The target is a DUF5050 domain-containing protein from Flavobacteriaceae.

Target sequence: MAISDIQEKGSFYYLYDEKGKKISSISNSYGELMGFSSEFFVLQKGSFYYTFDEDSKKINSISTSYGDFKNVSGNSFNLLKGSFIYTFDSNCKKISSRPAR

Starting antibody Fv, with the heavy and light chains each numbered sequentially: VH: QVQLQQSGGGLVQPGGSMKIFCAASGFSFKDFPQDWVRQSPEKGLEWVAEIMNFNEDIETYYAESVKGRFTITRDDSKSRMSLQMNSLRAEDTGIYYCSGKYNRTSYWGQGTTVTVSS VL: DIQLTQTPLSLPVSLGDQASISCRSSQSLVLVNGNNYLHWYLQKPGQSPKLLIYKASNRASGVPDRFSGSGSGTDFTLKISSVEAEDLGVYFCSQNKGTLTFGGGTKLEIK

Computed backbone of the complex, before any changes:
């Protein structure tokens, strides 16, 4: 099922598909929602970004020392560190880098 | 009603060991990360350790000052966590709180005093 | 680690006074979602800390509206519009954008 929306209600984030059906949920004590795509979402808690699949199962994590969160796009997410944007896949493996300007 | 009830603590010699406990009620404990935070006159409030459950994959995190000496564990079936403290030093003296975040607020145990003194 | 510096260290007041407590962070606490990841706690004598304000400006459940939080980025303020006896104790700010850290505390006391 593809993630179409994530809604925060009470103690949980709830994931919905394009038909409005609930896919899964995760306690919002696992972090602040930074972004999502159809296949994964990212929470930040403390010194880590955590990636999760559509069933709210953790895929991987990466230290926030690798940069400030910028966005999620497709099957990847971007962190800004210094003058560079670094792109990671949902397993938190670096794919590429480019100048921020 | 959410409650965190602590037990254990007391006086221990430097180099000794101690285990302290936190029992939770009123919420689905397995769905929530838990922390230990300690308080001393010299350093104020200081984070010690965190334990998180990722669908039965347990991950632990430690402050540098305690890494290698302290071990945080949880038993989600009994809604409990514990902190095993080894190789204790005078600077580990303080009041230890278990703490967690639930329903857009935080809950703290009543505190457990650990005194490391010769 | 992100350092939090509170001022003043001690704040003597009369009941009914307005009180203002400052917390300054060594790094910006704003997240990309716009939230400031800064919280305020009150610790009354002999008690554990209790959350008052989360994410800079949101009152926790059961917290009276005389408490308000403001600020963004590195500078944050907790205000009490009319101090009551039950407000006495030590106020701490905290952040969890990085490793969880706390300010040194501000003792609110009757002069």
């Amino acid at each position: 099922m593809a993630i179409s929306d994530i809604q925060e209600k009470g103690s949980f984030y709830y994931l919905y598909d394009e038909k409005g059906k609930k896919i899964s949920s995760i306690s919002n004590s696992y972090g602040e929602l930074m972004g999502f795509s159809s296949e994964f979402f990212v929470l930040q808690k403390g010194s880590f970004y955590y990636t999760f699949d559509e069933d709210s199962k953790k895929i991987n994590s990466i230290s926030t020392s690798y940069g400030d969160f910028k966005n999620v796009s497709g099957n990847s997410f971007n962190l800004l560190k210094g003058s560079f944007i670094y792109t990671f896949d949902s397993n938190c493996k670096k794919i590429s880098s480019r100048p921020a300007r | 009603q959410v409650q965190l009830q602590q037990s254990g603590g007391g006086l221990v010699q430097p180099g000794g060991s101690m285990k302290i406990f936190c029992a939770a009620s009123g919420f689905s404990f397995k769905d929530f990360p838990q922390d230990w935070v300690r308080q001393s006159p010299e350093k104020g409030l200081e984070w010690v350790a965190e334990i998180m459950n990722f669908n039965e994959d347990i991950e632990t995190y430690y402050a540098e000052s305690v890494k290698g000496r302290f071990t945080i564990t949880r038993d989600d079936s009994k809604s409990r966590m514990s902190l095993q403290m080894n190789s204790l030093r005078a600077e580990d003296t303080g009041i230890y709180y278990c703490s967690g975040k639930y329903n857009r607020t935080s809950y703290w145990g009543q505190g457990t005093t650990v005194t490391v003194s010769s | 680690d992100i350092q939090l510096t509170q001022t003043p260290l001690s704040l003597p007041v009369s009941l009914g006074d307005q009180a203002s407590i400052s917390c300054r962070s060594s790094q910006s606490l704003v997240l990309v979602n716009g939230n400031n990841y800064l919280h305020w706690y009150l610790q009354k004598p002999g008690q554990s800390p209790k959350l008052l304000i989360y994410k800079a400006s949101n009152r926790a459940s059961g917290v009276p509206d005389r408490f308000s939080g403001s600020g963004s980025g590195t500078d944050f303020t907790l205000k009490i519009s009319s101090v009551e006896a039950e407000d006495l104790g030590v106020y701490f700010c905290s952040q969890n954008k990085g490793t969880l850290t706390f300010g040194g505390g501000t003792k609110l006391e009757i002069k």

Every structure and effect reported here was predicted by computer rather than measured.

## Round 1: both chains

The edits were heavy D to H at position 31 and M to Y at 52, with light L to Y at 31 and K to L at 97. Put simply, they made the binder stick far less tightly in the prediction.

Heavy M52 had rested against target Y30 and light L31 against target E32, while light K97 had hydrogen-bonded to target Q44 through its backbone. Larger rings may have crowded the interface, but the variant could not be placed reliably, so the cause stayed open.

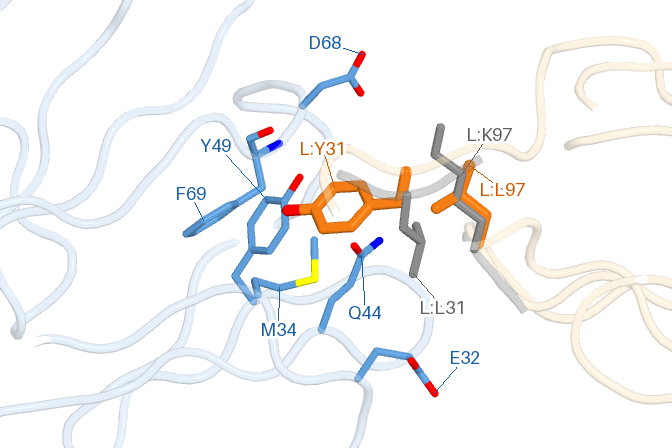
Light L to Y at 31 and K to L at 97, laid onto the earlier pose near target E32, M34 and Q44, with old side chains gray, new ones orange and target residues blue. These views use one predicted model apiece and draw its polar contacts as dashes; only those that persist from model to model count as bonds in the text.

## Round 2: heavy 31

With heavy D to N at position 31, one would expect binding just as tight as the current lead's. Both side chains only grazed target S27, S29 and Y30, suggesting that the negative charge had contributed little. The starting design remained the current lead.

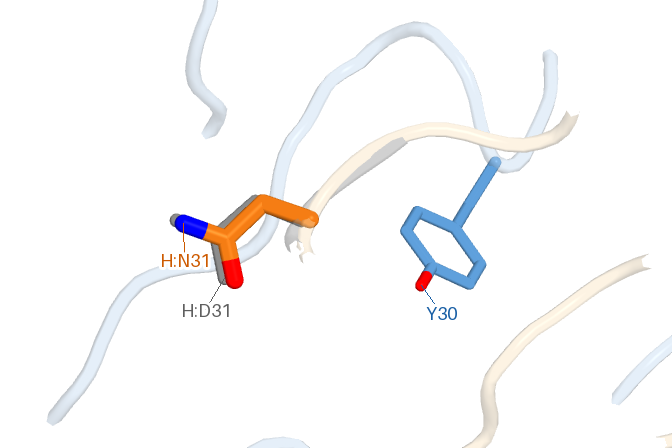
Heavy D to N at 31, beside target Y30.

## Round 3: heavy loops and light 96

After heavy P to L at position 33, E to D at 50 and N to I at 103, plus light N to Q at 96, the binder was predicted to hold on far more loosely than the current lead.

Heavy P33 had lain against target S29 and Y30, and heavy E50 had formed a salt bridge with target K45. Heavy N103 and light N96 had made backbone hydrogen bonds to target S11 and G46, respectively. The shorter aspartate might not reach the lysine, but no dependable pose emerged to test this.

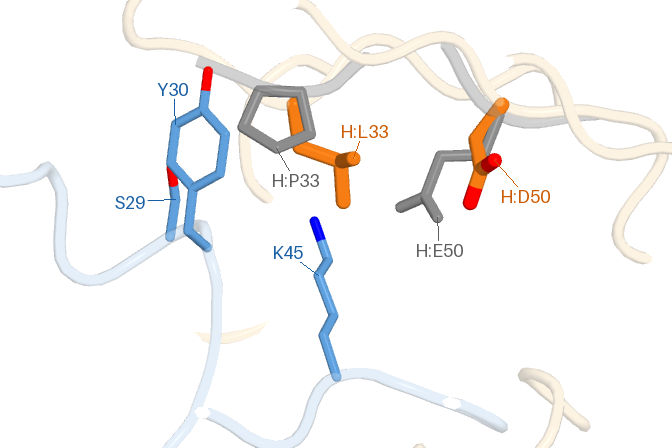
Heavy P to L at 33 and E to D at 50, laid onto the earlier pose near target S29, Y30 and K45.

## Round 4: the first loop of each chain

Carrying heavy D to P at position 31 and F to L at 32, with light L to I at 31 and Y to W at 37, the binder was impaired in predicted binding.

Heavy F32 had covered target S11 and S27, and both light residues had leaned on target E32. The new shapes may have fitted these surfaces less well, though the variant's placement was too uncertain to tell.

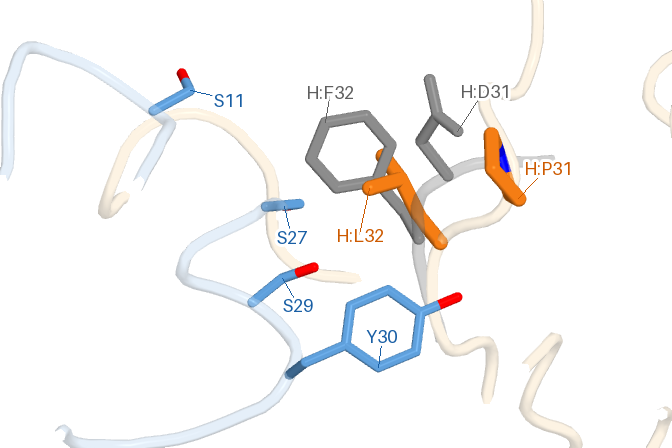
Heavy F to L at 32 and D to P at 31, near target S11, S27, S29 and Y30.

## Round 5: heavy loops and light 32

The edits were heavy F to Y at position 32, N to Y at 55 and R to G at 104, with light V to P at 32. Their computed effect was a probable large impairment.

Glycine removed the side chain with which heavy R104 had salt-bridged target E8. Light V32 had sat against target M34 and F69, heavy F32 against target S11 and S27, and heavy N55 had only skimmed the surface. Without a trustworthy pose, no single edit could be blamed.

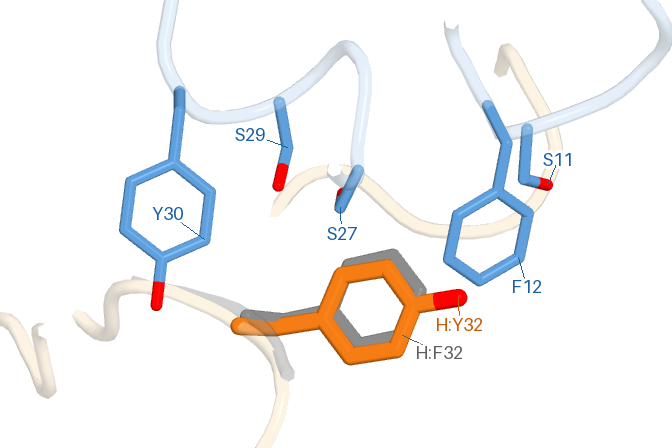
Heavy F to Y at 32, laid onto the earlier pose near target S11, F12 and S27.

## Round 6: four loops

Introducing heavy N to R at position 53 and K to Q at 101, with light V to L at 30 and T to P at 99, gave a predicted improvement in binding. All four were carried forward in the new current lead.

Heavy 53 kept its backbone hydrogen bond to target Y30, heavy 101 still brushed target S29, and light 30 still had no stable contact. Light P99 gave up threonine's hydrogen bonds to target S47, while light N33 gained one to the backbone of target L33. Proline may have stiffened its loop usefully, but the contacts did not reveal which edit helped.

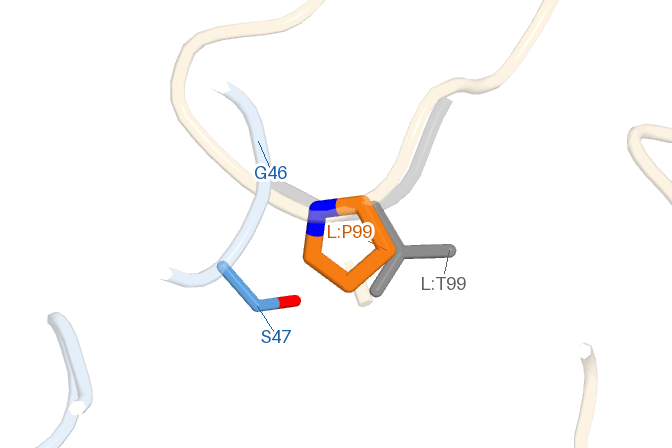
Light T to P at 99, beside target G46 and S47.

## Round 7: light 37

Put simply, light Y to M at position 37 made the binder stick far more tightly in the prediction, and this variant became the current lead.

Methionine lay against target E32, as tyrosine had. Elsewhere, heavy M52 gained contact with target K45, and light N96 lost its backbone hydrogen bond with target G46. A slimmer, flexible, uncharged side chain may have let the surfaces settle together better, although these small contact changes hardly explained so large a gain.

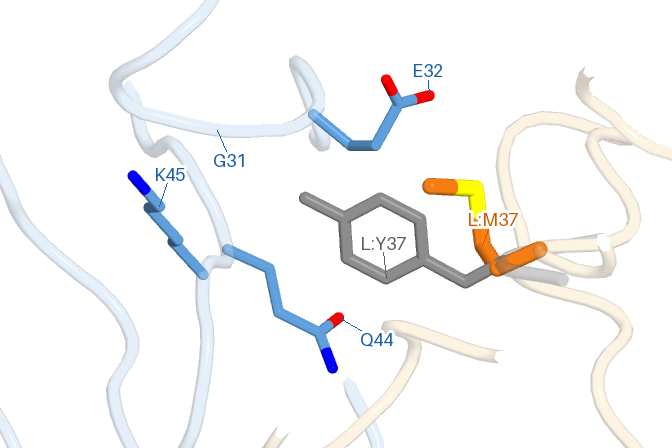
Light Y to M at 37, among target G31, E32, Q44 and K45.

## Round 8: heavy loops and light 35

With heavy D to E at position 31, E to F at 50 and N to Y at 103, plus light N to D at 35, one would expect far weaker binding than the current lead's.

Heavy F50 touched target K45 but could not form a salt bridge. Light D35 put a negative charge beside target E32 in place of a hydrogen bond, and light N33 lost its bond to that glutamate too. Heavy E31 reached target F12, and heavy Y103 and R104 engaged target E32, but these gains apparently could not offset the poorer charge pairing.

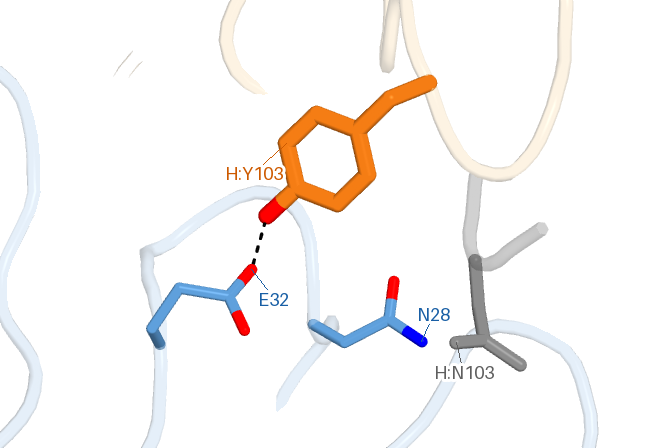
Heavy N to Y at 103, with the old binder laid onto the new pose near target N28 and E32.

## Round 9: heavy 31

After heavy D to K at position 31, the binder was predicted to hold on about as tightly as the current lead, which stayed in place. Lysine reached target F12, whereas aspartate had only grazed the surface. Acidic, neutral and basic residues had now behaved alike here, suggesting that charge mattered little.

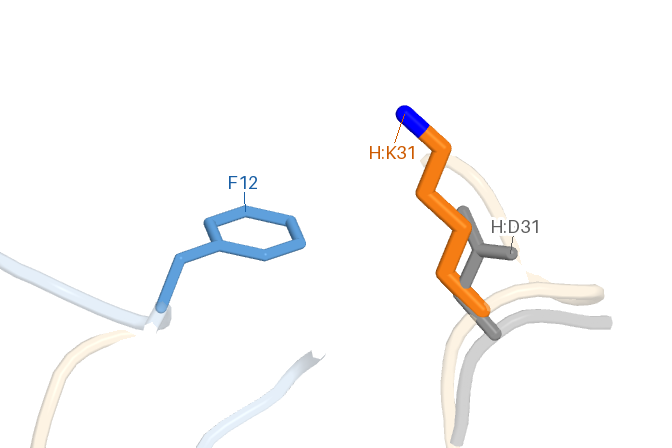
Heavy D to K at 31, beside target F12.

## Round 10: light 33

Carrying light N to R at position 33, the binder was impaired in predicted binding.

Asparagine had hydrogen-bonded to target E32 and the backbone of target L33. Arginine made neither bond and lay against target L33 and M34, while light V32 lost contact with target F69. A positive charge near a glutamate might seem attractive, but the short amide's geometry probably mattered more.

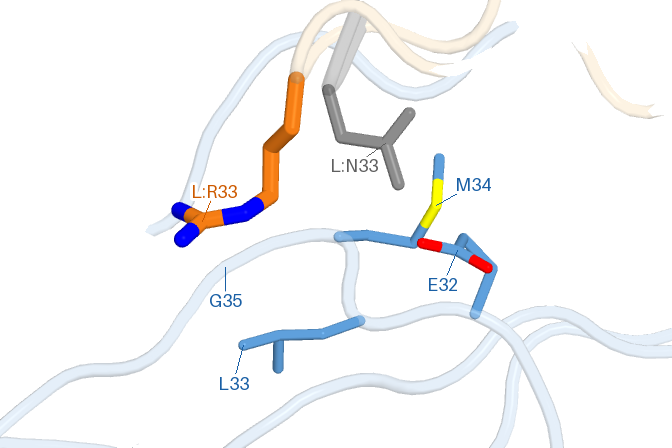
Light N to R at 33, near target E32, L33 and M34.

## Round 11: light 98

Light G to L at position 98 was, by computation, a probable wash and was not kept. Like glycine, leucine only skimmed target G46. It also brushed target T64, and light P99 settled against target S47. There seemed to be room here, but little to grip.

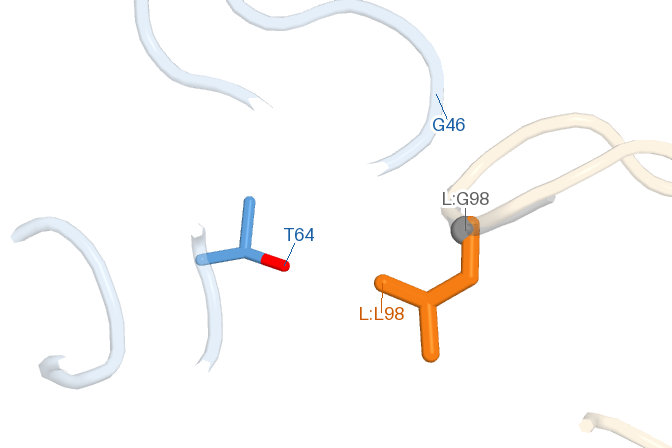
Light G to L at 98, near target G46 and T64.

## Round 12: heavy 31 and 32, light 31 and 98

Introducing heavy D to L at position 31 and F to V at 32, with light L to S at 31 and G to S at 98, gave a large predicted decline in binding.

Heavy F32 had spanned target S11, F12 and S27, but valine merely grazed target S29. Light L31 had covered target E32 and M34, but serine hardly reached the latter. Heavy L31 gained contacts with target F12 and S27, light 98 stayed marginal, and the pose shifted. Shrinking two hydrophobic side chains was the likeliest cause.

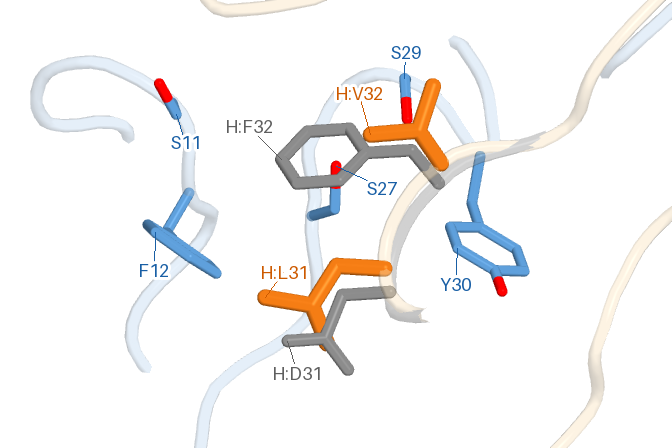
Heavy D to L at 31 and F to V at 32, near target S11, F12 and S27.

## Round 13: the same four positions

The edits were heavy D to T at position 31 and F to Y at 32, with light L to P at 31 and G to S at 98. Put simply, the modelled binder stuck far less tightly.

Heavy Y32 kept only target S27, light P31 scarcely met target M34, and the other two edits stayed peripheral. Light N33 and N35 both lost their hydrogen bonds to target E32, despite some new packing by light M37 and K55. Proline may have distorted the loop that holds these asparagines.

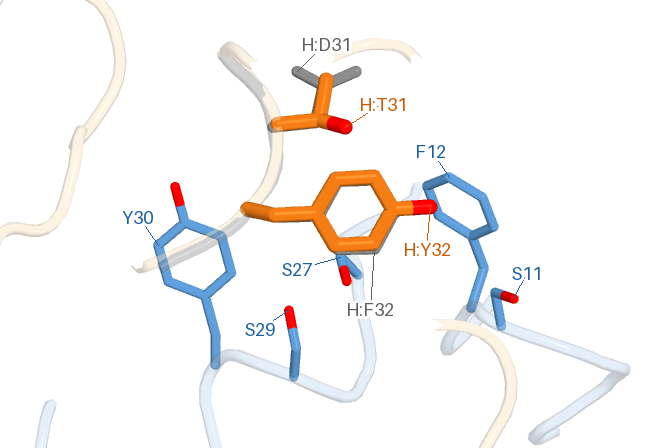
Heavy F to Y at 32 and D to T at 31, near target S11, F12 and S27.

## Round 14: heavy 103

With heavy N to G at position 103, one would expect binding just as tight as the current lead's. Asparagine had only brushed target G10 and S11, whereas glycine made a backbone hydrogen bond to target S11. The side chain thus seemed dispensable, and the extra bond did not earn the edit a place.

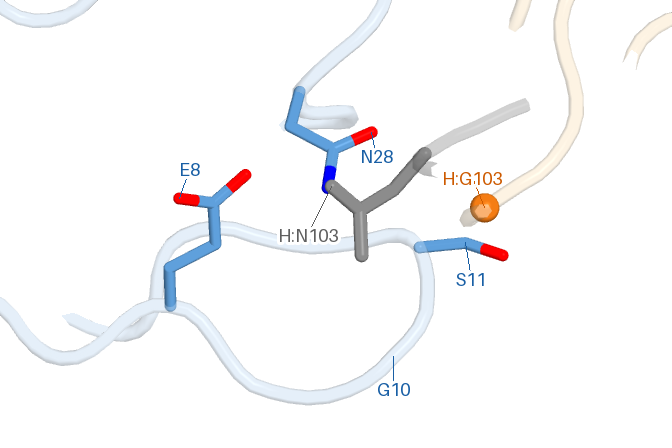
Heavy N to G at 103, near target G10 and S11.

## Round 15: heavy 30, 31 and 103, light 96

After heavy K to R at position 30, D to Y at 31 and N to G at 103, plus light N to T at 96, the binder was predicted to hold on about as tightly as the current lead, which was retained.

Heavy 30 and 31 still made only glancing contact, and light 96 had no lasting contact. Heavy G103 again bonded to target S11, and heavy Q101 moved against target S29. These positions appeared to be tolerant edges.

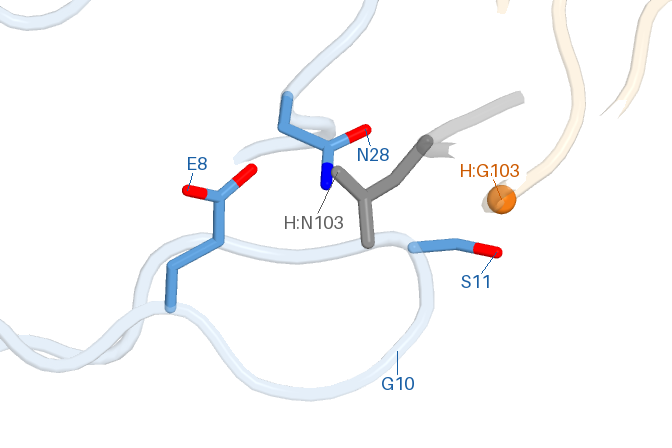
Heavy N to G at 103, near target E8, G10, S11 and N28.

## Round 16: heavy 28, 101 and 103, light 99

Carrying heavy S to I at position 28, Q to K at 101 and N to G at 103, with light P to T at 99, the binder was unchanged in predicted binding, so the current lead stood.

Heavy 28 stayed clear of the target, heavy K101 lay against target S29, and heavy G103 and light T99 hydrogen-bonded to target S11 and S47, respectively. Two edits from round 6 were undone without apparent cost, suggesting that neither was essential in this setting.

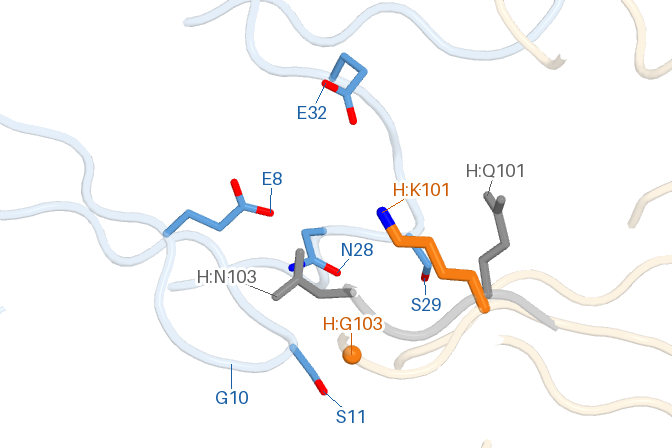
Heavy N to G at 103 and Q to K at 101, near target S11, S29 and E32.

## Round 17: heavy 52 and 103, light 31 and 37

The edits were heavy M to L at position 52 and N to H at 103, with light L to H at 31 and M to R at 37. The computed verdict was a probable large impairment.

Heavy L52 kept target Y30 and K45 but lost target Y50. Light H31 traded packing on target E32 for a hydrogen bond to target Q44, and light R37 touched target E32 without forming a salt bridge. Heavy H103 bonded to target S11, but light N33 lost its bond to target L33. Polar replacements may have suited the two light positions poorly, though neither was tested alone.

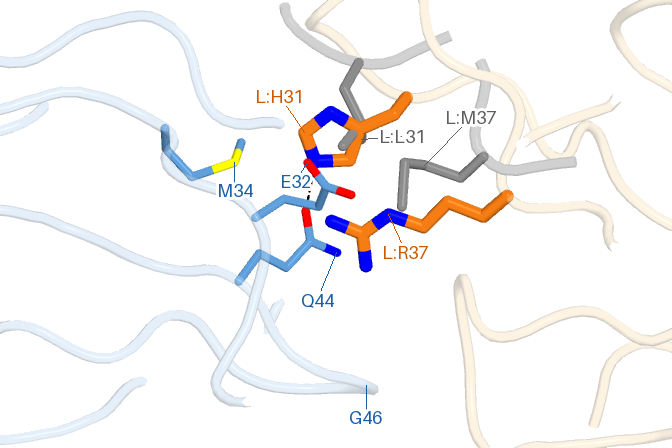
Light L to H at 31 and M to R at 37, near target E32, M34 and Q44.

## Round 18: light 32

Introducing light V to W at position 32 gave a predicted decline in binding. Valine had rested on target F69. Tryptophan kept that contact and added packing and a hydrogen bond to the backbone of target K70. These extra contacts did not explain the loss, though the bulky ring may have strained the loop.

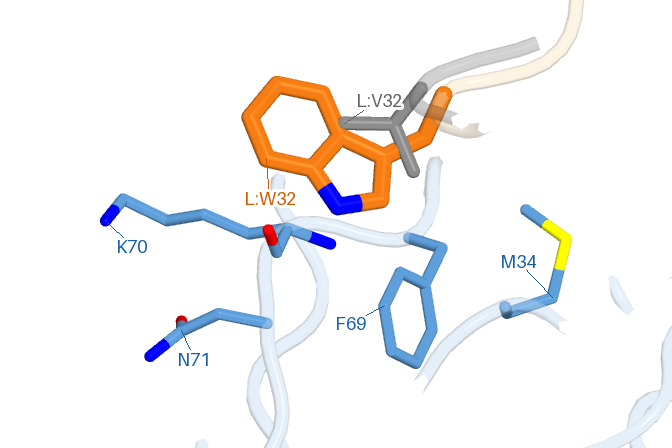
Light V to W at 32, near target M34, F69 and K70.

## What this target wants

The best design was the one from round 7. It carried heavy N to R at 53 and K to Q at 101, with light V to L at 30, Y to M at 37 and T to P at 99. It was predicted to bind far better than the start, with moderate confidence in its interface.

Final sequence: VH: QVQLQQSGGGLVQPGGSMKIFCAASGFSFKDFPQDWVRQSPEKGLEWVAEIMRFNEDIETYYAESVKGRFTITRDDSKSRMSLQMNSLRAEDTGIYYCSGQYNRTSYWGQGTTVTVSS VL: DIQLTQTPLSLPVSLGDQASISCRSSQSLLLVNGNNMLHWYLQKPGQSPKLLIYKASNRASGVPDRFSGSGSGTDFTLKISSVEAEDLGVYFCSQNKGPLTFGGGTKLEIK

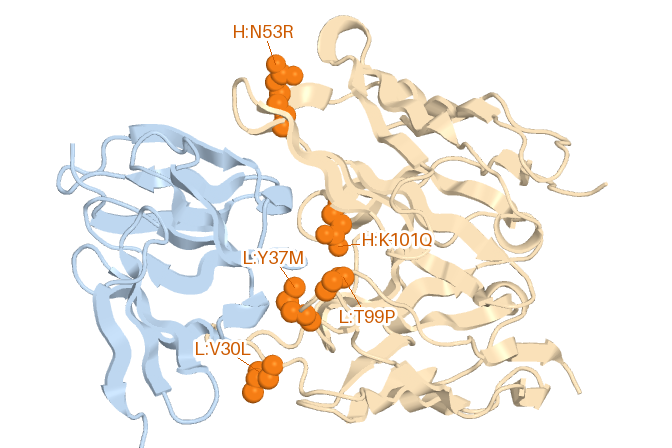
The final complex, with the target pale blue, the binder pale orange and side chains that differ from the start as orange spheres.

On the light chain, the predictions favored surrounding target E32 with short amides at 33 and 35, a salt bridge from K55, and nonpolar packing from L31 and M37. Single edits gave the firmest evidence, favoring methionine over tyrosine at 37, asparagine over arginine at 33 and valine over tryptophan at 32.

On the heavy chain, the favored designs kept F32 against target S11, F12 and S27, and P33, M52, F54 and Y61 against the surface formed by target Y30, F48, Y50 and F52. Heavy E50 and E59 paired with target K45 and K58. Support here was less direct, since these residues were changed only in groups or not at all.

Heavy 31 and 103 and light 98 accepted some substitutions without predicted benefit. The predictions argued against placing an acid beside target E32, removing the charge partner of target K45, or replacing heavy F32 and light L31, though all these warnings came from combined edits. Overall, they favored a close fit over added bulk or extra contacts.